Nanobody designs against oxygen-independent coproporphyrinogen III oxidase

Target, from Gammaproteobacteria, possibly one domain of the enzyme: MLRGLRLSADDALRAELIQQLMCQGRADVAALAQRHAIDFATYFHDELQALAPLCADGLADYRDGTIQATARGRPLLRLIAMCFDRYLRQPAQPAPYSRAI

Starting nanobody: DVQLVESGGGSVQAGGSLRLSCAASGRSISDFIMAWFRQAPGKEREFVVAINLELGGISYADSVKGRFTISVDNAKDTVYLQMNSLKPEDTAVYYCAAGEYTVTNINDADYWGLGTQVTVSS

The two are predicted to dock like this:
Amino acid sequence: MLRGLRLSADDALRAELIQQLMCQGRADVAALAQRHAIDFATYFHDELQALAPLCADGLADYRDGTIQATARGRPLLRLIAMCFDRYLRQPAQPAPYSRAI
Amino acid sequence: DVQLVESGGGSVQAGGSLRLSCAASGRSISDFIMAWFRQAPGKEREFVVAINLELGGISYADSVKGRFTISVDNAKDTVYLQMNSLKPEDTAVYYCAAGEYTVTNINDADYWGLGTQVTVSS
């Protein structure tokens, strides 16, 4: 099999992080950073700035090498995970009446 | 489709220094996370350090942090491990490894060198 298709290292890193947040409601970002050989706080400085208001509102916690949704944040996992989506943010959901009618 | 060759191992007294090299051929090291692992006699192979050349990060095992430094020469496709303040517990075969996206687990590395022996005597 030819090795012709490759995700960028950034795509692979972000996909793993987003999958953990969406599927588990938490991500062991210390372990993630070690596996990908990055400094998490430096690499995701801007994304952590975007996460900070969600933490302040009690929707997520970032501590002890883990990002985790709180009970209040669990219904909003996509919002938390979108902090780490770079240029390919998921599209805004369509307004209900613009499509259904 | 990458081959890794380690060199620079040897014997040294505790407190001494060694510099290991890992020369890569076949593909550019910039496509990989490059790492060093080590295996002491009778023990499991363990992670030492990795560098993500695409993303620019470095991750050290706690046991070597502050004593070991990884560096690269991209033009020569070569990775170096500077080992300072060596201790007898650093005695091991040191392996160079390369992985596409992750490398800190033995199962994540796609390519391995044959290893170079480091012996630290008290």

The site comprised two helical stretches of the target, Ala9 to Glu16 and Ala33 to His36, the adjoining loops Arg6 to Ser8 and Ala37 to Asp39, and Tyr43. Numbering is sequential along each chain and follows no antibody scheme. Every structure, gain, loss and tie below was computed rather than measured. Each round edited the best design so far, called the reference.

1. Glu54Arg/Thr102Ser ranked lower than the starting design. In CDR2, Glu54 had formed a salt bridge with target Arg6, while Thr102 in CDR3 lay against target Arg35 and His36. The variant had no reliable placement. Charge repulsion from Arg6 was plausible, but neither edit was tested alone.

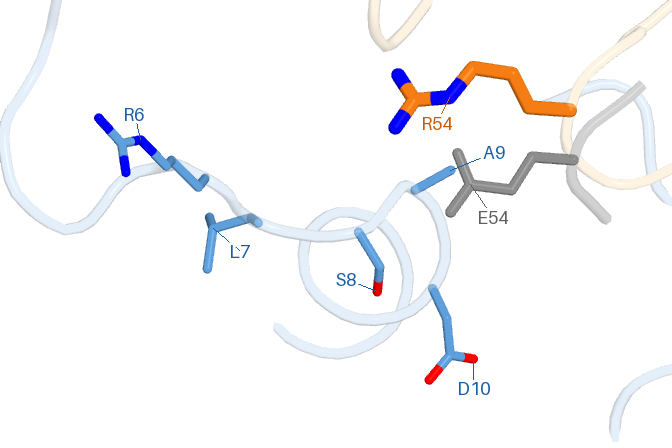
Glu54Arg, with the old side chain gray, the new one orange and target Arg6 to Asp10 blue. Throughout, dashed lines are the polar contacts of just the one model drawn; the discussion ignores those that don't recur across predictions.

2. Ile58Val/Tyr101Met was a poorer predicted binder. Ile58 had only grazed target Ala37, whereas Tyr101 had rested against target Arg6, Leu7 and Ala12 and hydrogen-bonded to the Leu7 backbone. Losing its ring and hydroxyl may have mattered, though the new contacts were uncertain.

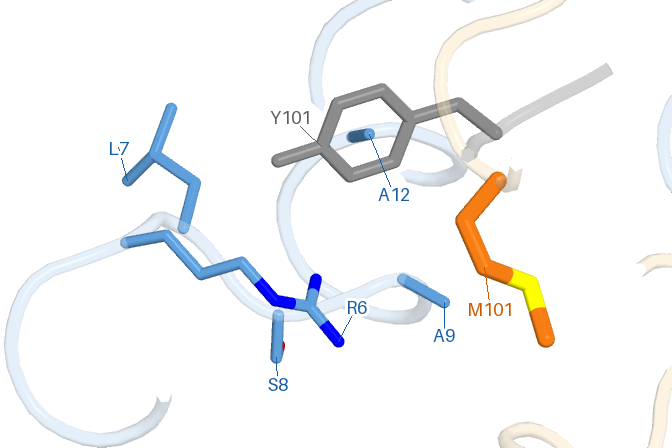
Tyr101Met beside target Arg6, Leu7 and Ala12.

3. Ile33Leu/Tyr101Leu/Thr102Asp was computed to be unfavorable. All three original residues had met target His36, Ile33 from CDR1 and Tyr101 through its backbone. No dependable binding mode emerged, and the loss could not be assigned to one edit.

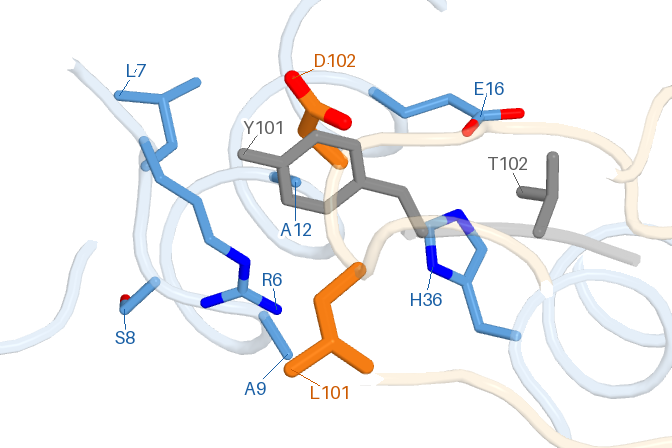
Tyr101Leu/Thr102Asp laid onto the reference pose, near target Leu7, Glu16 and His36.

4. Ile58Thr/Asn105Glu ranked higher and became the reference. The smaller, polar Thr58 brushed target Ile38 as well as Ala37, and CDR3 position 105 had no lasting contact before or after. These contacts did not explain the gain.

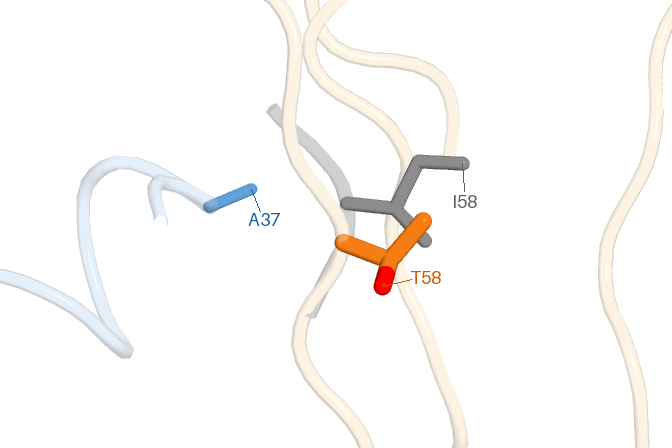
Ile58Thr beside target Ala37.

5. Ile51Leu/Ser59Thr was expected to be a weaker binder. Position 51 stayed in marginal contact with target Ala37. Ser59 had hydrogen-bonded to the target Gln34 backbone and touched Ala37; threonine kept only the packing against Gln34, perhaps because its added methyl group displaced the hydroxyl.

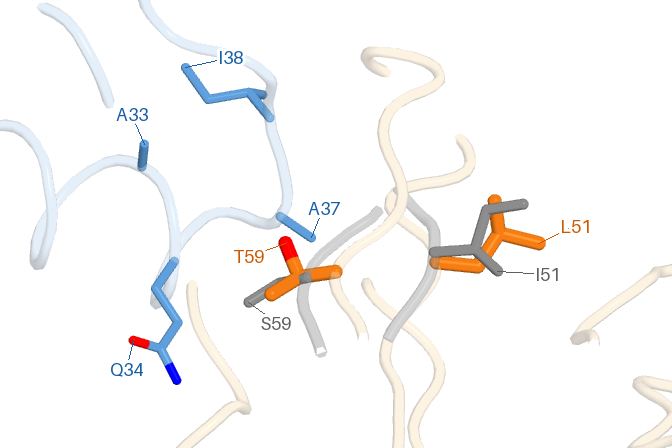
Ile51Leu/Ser59Thr near target Gln34 and Ala37.

6. Gly57Asp/Tyr101Asp ranked far lower. Gly57 in CDR2 had skimmed target Ala37 and Ile38, and Tyr101 had covered target Leu7, Ala9 and Ala12. The variant could not be placed reliably, possibly because carboxylates are costly to bury against such nonpolar surfaces.

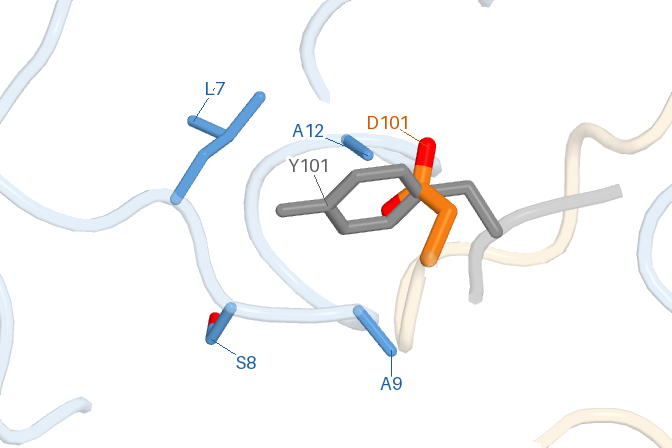
Tyr101Asp laid onto the reference pose, near target Leu7, Ala9 and Ala12.

7. Glu54Gln/Gly57Glu was computed to be strongly unfavorable. Glu54 had hydrogen-bonded to the target Ala9 backbone, which glutamine could in principle also do. The new geometry was uncertain, but another large loss with an acid at position 57 cast suspicion on that edit.

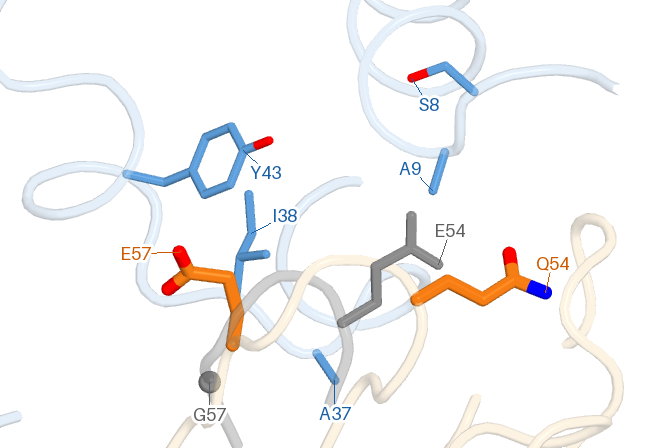
Glu54Gln/Gly57Glu near target Ala9, Ala37 and Ile38.

8. Ser59Asn/Thr104Gly/Asn107Gly was a better predicted binder and was carried forward. Asn59, whose amide can both donate and accept hydrogen bonds, traded serine's bond to target Gln34 for bonds to the target backbone at Ala33 and Ile38. Neighboring Thr58 gained a backbone bond to target Ala37, and binder Phe47 and Ala50 gained packing. Gly104 replaced threonine's packing against target Gln34 and Arg35 with hydrogen bonds from its backbone, while position 107 stayed off the interface. A closer backbone fit may have helped, but no edit was isolated.

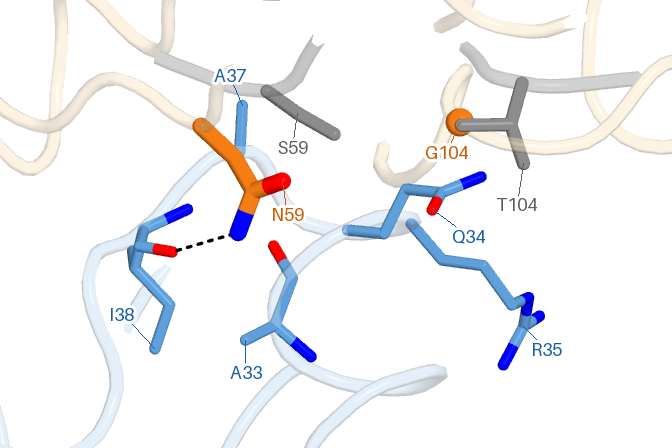
Ser59Asn/Thr104Gly near target Ala33, Gln34, Arg35 and Ile38.

9. Tyr101Lys/Gly104Pro ranked about level with the reference and was not kept. Neither new residue held a steady contact, so tyrosine's packing and both positions' hydrogen bonds disappeared. The binder shifted, and its Val103 settled against target Arg35 and Ala37, perhaps compensating.

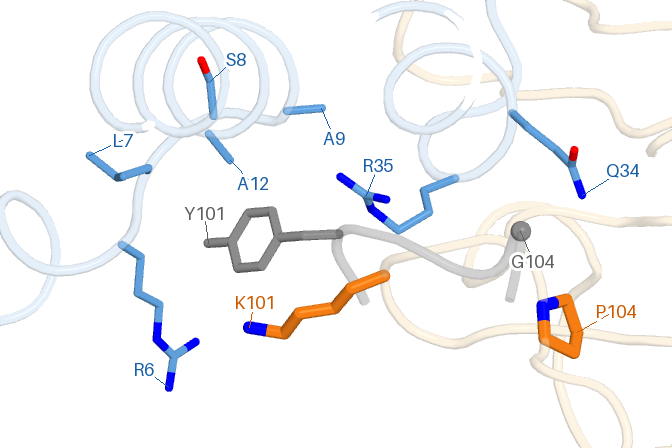
Tyr101Lys/Gly104Pro near target Leu7, Ala12, Gln34 and Arg35.

10. Asp31Ile/Ile33Tyr was expected to be a much weaker binder. Asp31 had no persistent contact in the reference, while Ile33 leaned on target His36. A larger ring may have crowded that spot, although no trustworthy structure was available to show it.

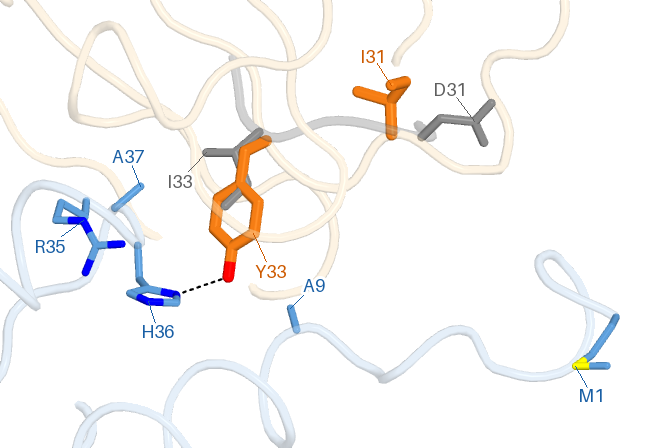
Asp31Ile/Ile33Tyr near target Met1, Arg35 and His36.

11. Asn59Glu/Thr102Arg ranked far lower. Glu59 lost asparagine's hydrogen bonds and touched only target Ala37, and binder Thr58 lost its backbone bonds to target Ala37 and Asp39. Arg102 gained a salt bridge with target Glu16 but sat near the like charge of target Arg35. The new ion pair apparently could not offset these costs.

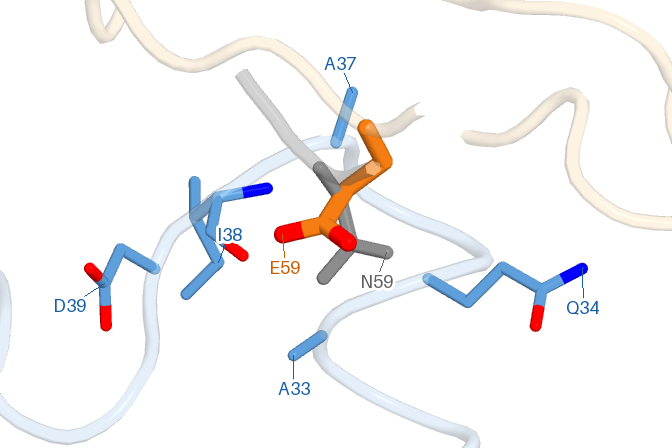
Asn59Glu near target Ala33, Ala37, Ile38 and Asp39.

12. Leu53Gln/Glu100Gly was computed to be favorable and became the reference. Position 53 made no stable contact either way, and Glu100 had scarcely reached target Arg6. Binder Tyr101 gained packing against target Ala9, while binder Gly104 lost its hydrogen bonds. Glycine may have let CDR3 resettle, but the contacts offered no clear explanation.

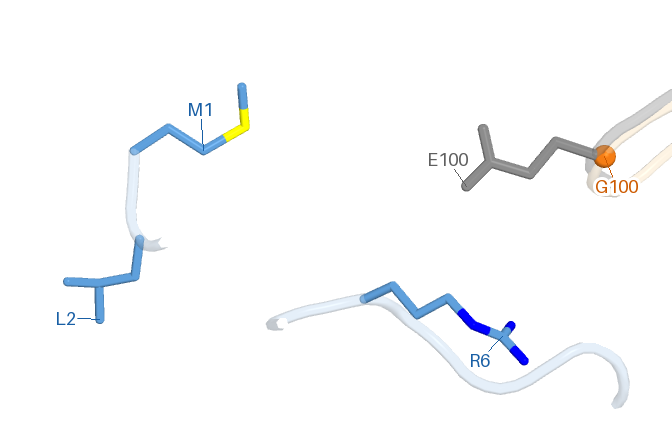
Glu100Gly near target Met1, Leu2 and Arg6.

13. Ala50Trp/Asn59Ser was a far poorer predicted binder. Ala50 had sat against target Ala37, and Asn59 had bonded to the target Ile38 backbone. The variant's position was unresolved. Because earlier references had accommodated Ser59, tryptophan's bulk was the likelier source of so large a loss.

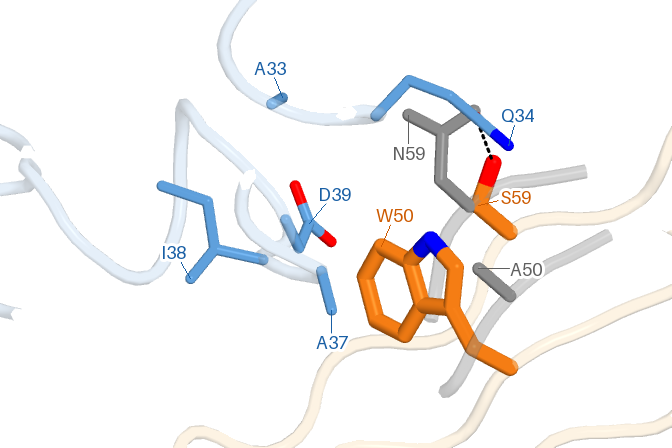
Ala50Trp/Asn59Ser near target Gln34, Ala37 and Ile38.

14. Gly57Leu/Thr58Phe was computed to be highly unfavorable. Gly57 had lain beside target Ala37 and Ile38, with Thr58 pairing backbone to backbone with target Ala37 and Asp39. No convincing complex resulted. Acidic and nonpolar replacements of Gly57 had now both accompanied large losses, suggesting a need for glycine's size or flexibility.

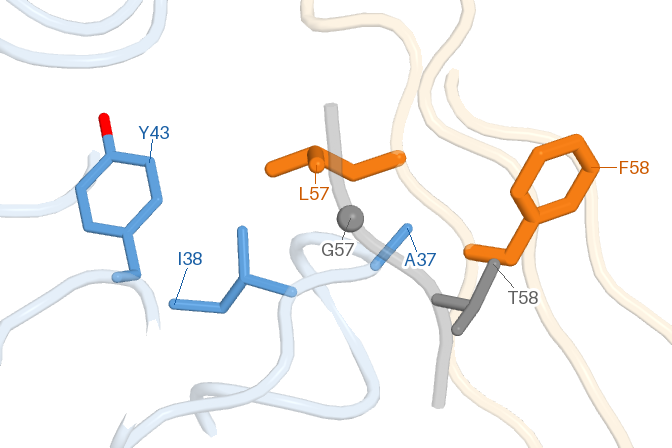
Gly57Leu/Thr58Phe near target Ala37, Ile38 and Tyr43.

15. Ile33Gly/Leu55Phe/Thr102Ile ranked much lower. Leu55 had nestled among target Ala9, Asp10, Ile38 and Tyr43, while Ile33 and Thr102 both touched target His36. Phenylalanine may have been too large, and glycine offered no side chain for packing, but the variant's arrangement remained undetermined.

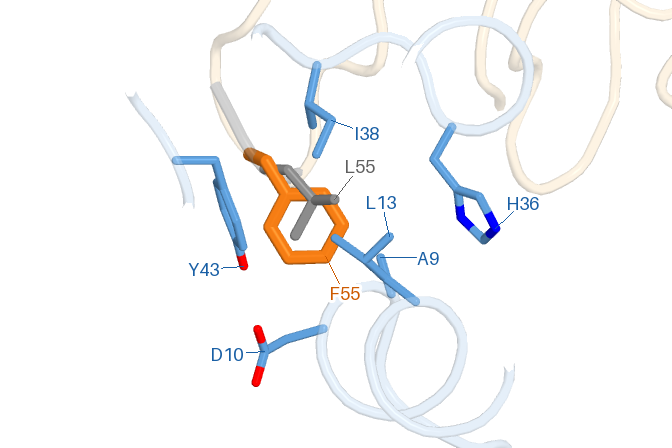
Leu55Phe laid onto the reference pose, among target Ala9, Asp10, Ile38 and Tyr43.

16. Thr58Pro/Tyr101Phe was expected to be a far weaker binder. Proline, which has no backbone NH, lost the pairing with target Ala37 and Asp39. Phe101 still covered target Ala9 and Ala12 but, lacking the hydroxyl, made no bond to target Leu7. Binder positions 52 and 101 also lost their bonds to target His36. Either edit could have driven the loss.

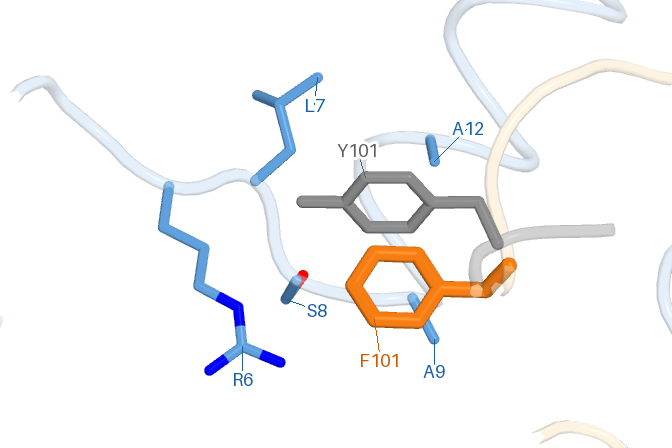
Tyr101Phe near target Leu7, Ser8, Ala9 and Ala12.

17. Ile33Gln/Thr58Leu was computed to be roughly neutral, and the reference stayed. Leu58 kept the backbone bonds to target Ala37 and Asp39, suggesting that the main chain mattered most here. Gln33 and the binder's Tyr101 backbone let go of target His36, possibly balanced by Gly104 regaining its bonds to target Gln34 and Arg35.

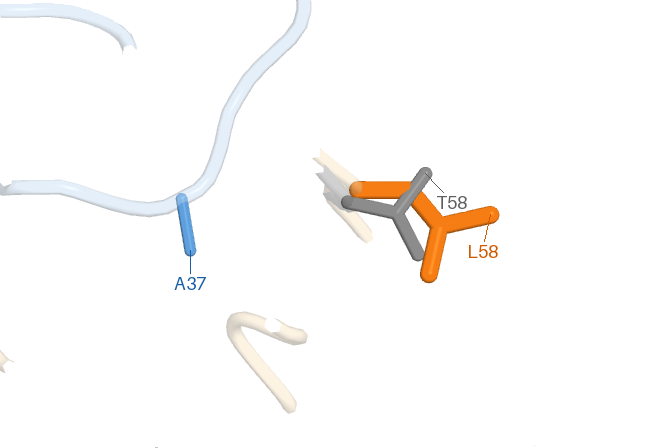
Thr58Leu beside target Ala37, with the old binder laid onto the new pose.

The best design came from round 12. It carried Leu53Gln/Ile58Thr/Ser59Asn/Glu100Gly/Thr104Gly/Asn105Glu/Asn107Gly, ranked far higher than the start and had a confidently predicted interface.

Final nanobody: DVQLVESGGGSVQAGGSLRLSCAASGRSISDFIMAWFRQAPGKEREFVVAINQELGGTNYADSVKGRFTISVDNAKDTVYLQMNSLKPEDTAVYYCAAGGYTVGEIGDADYWGLGTQVTVSS

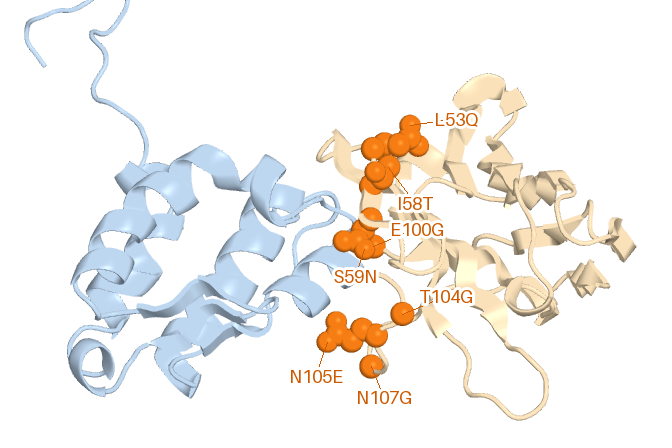
The final complex, with the target pale blue, the binder pale orange and side chains that differ from the start as orange spheres.

The predictions favored a binder whose CDR2 lay closely along target Ala37 to Asp39. That meant a small Ala50, glycine at 57, a backbone free to pair at 58 (threonine or leucine), and asparagines at 52 and 59 bonding to the target backbone. Leu55 supplied nonpolar packing, and acidic Glu54 met target Arg6. In CDR3, Thr102 and the Val103 backbone engaged target Arg35, and Tyr101 offered both a ring and a hydroxyl, although a shifted pose managed without it. Ile33 touched target His36 but appeared replaceable by glutamine.

The predictions disfavored designs with aromatic bulk at binder positions 33, 50 or 55, a side chain at 57, proline at 58, arginine at 54 or 102, or an acid at 59, 101 or 102. Because every round combined edits, these single-position preferences remained inferences.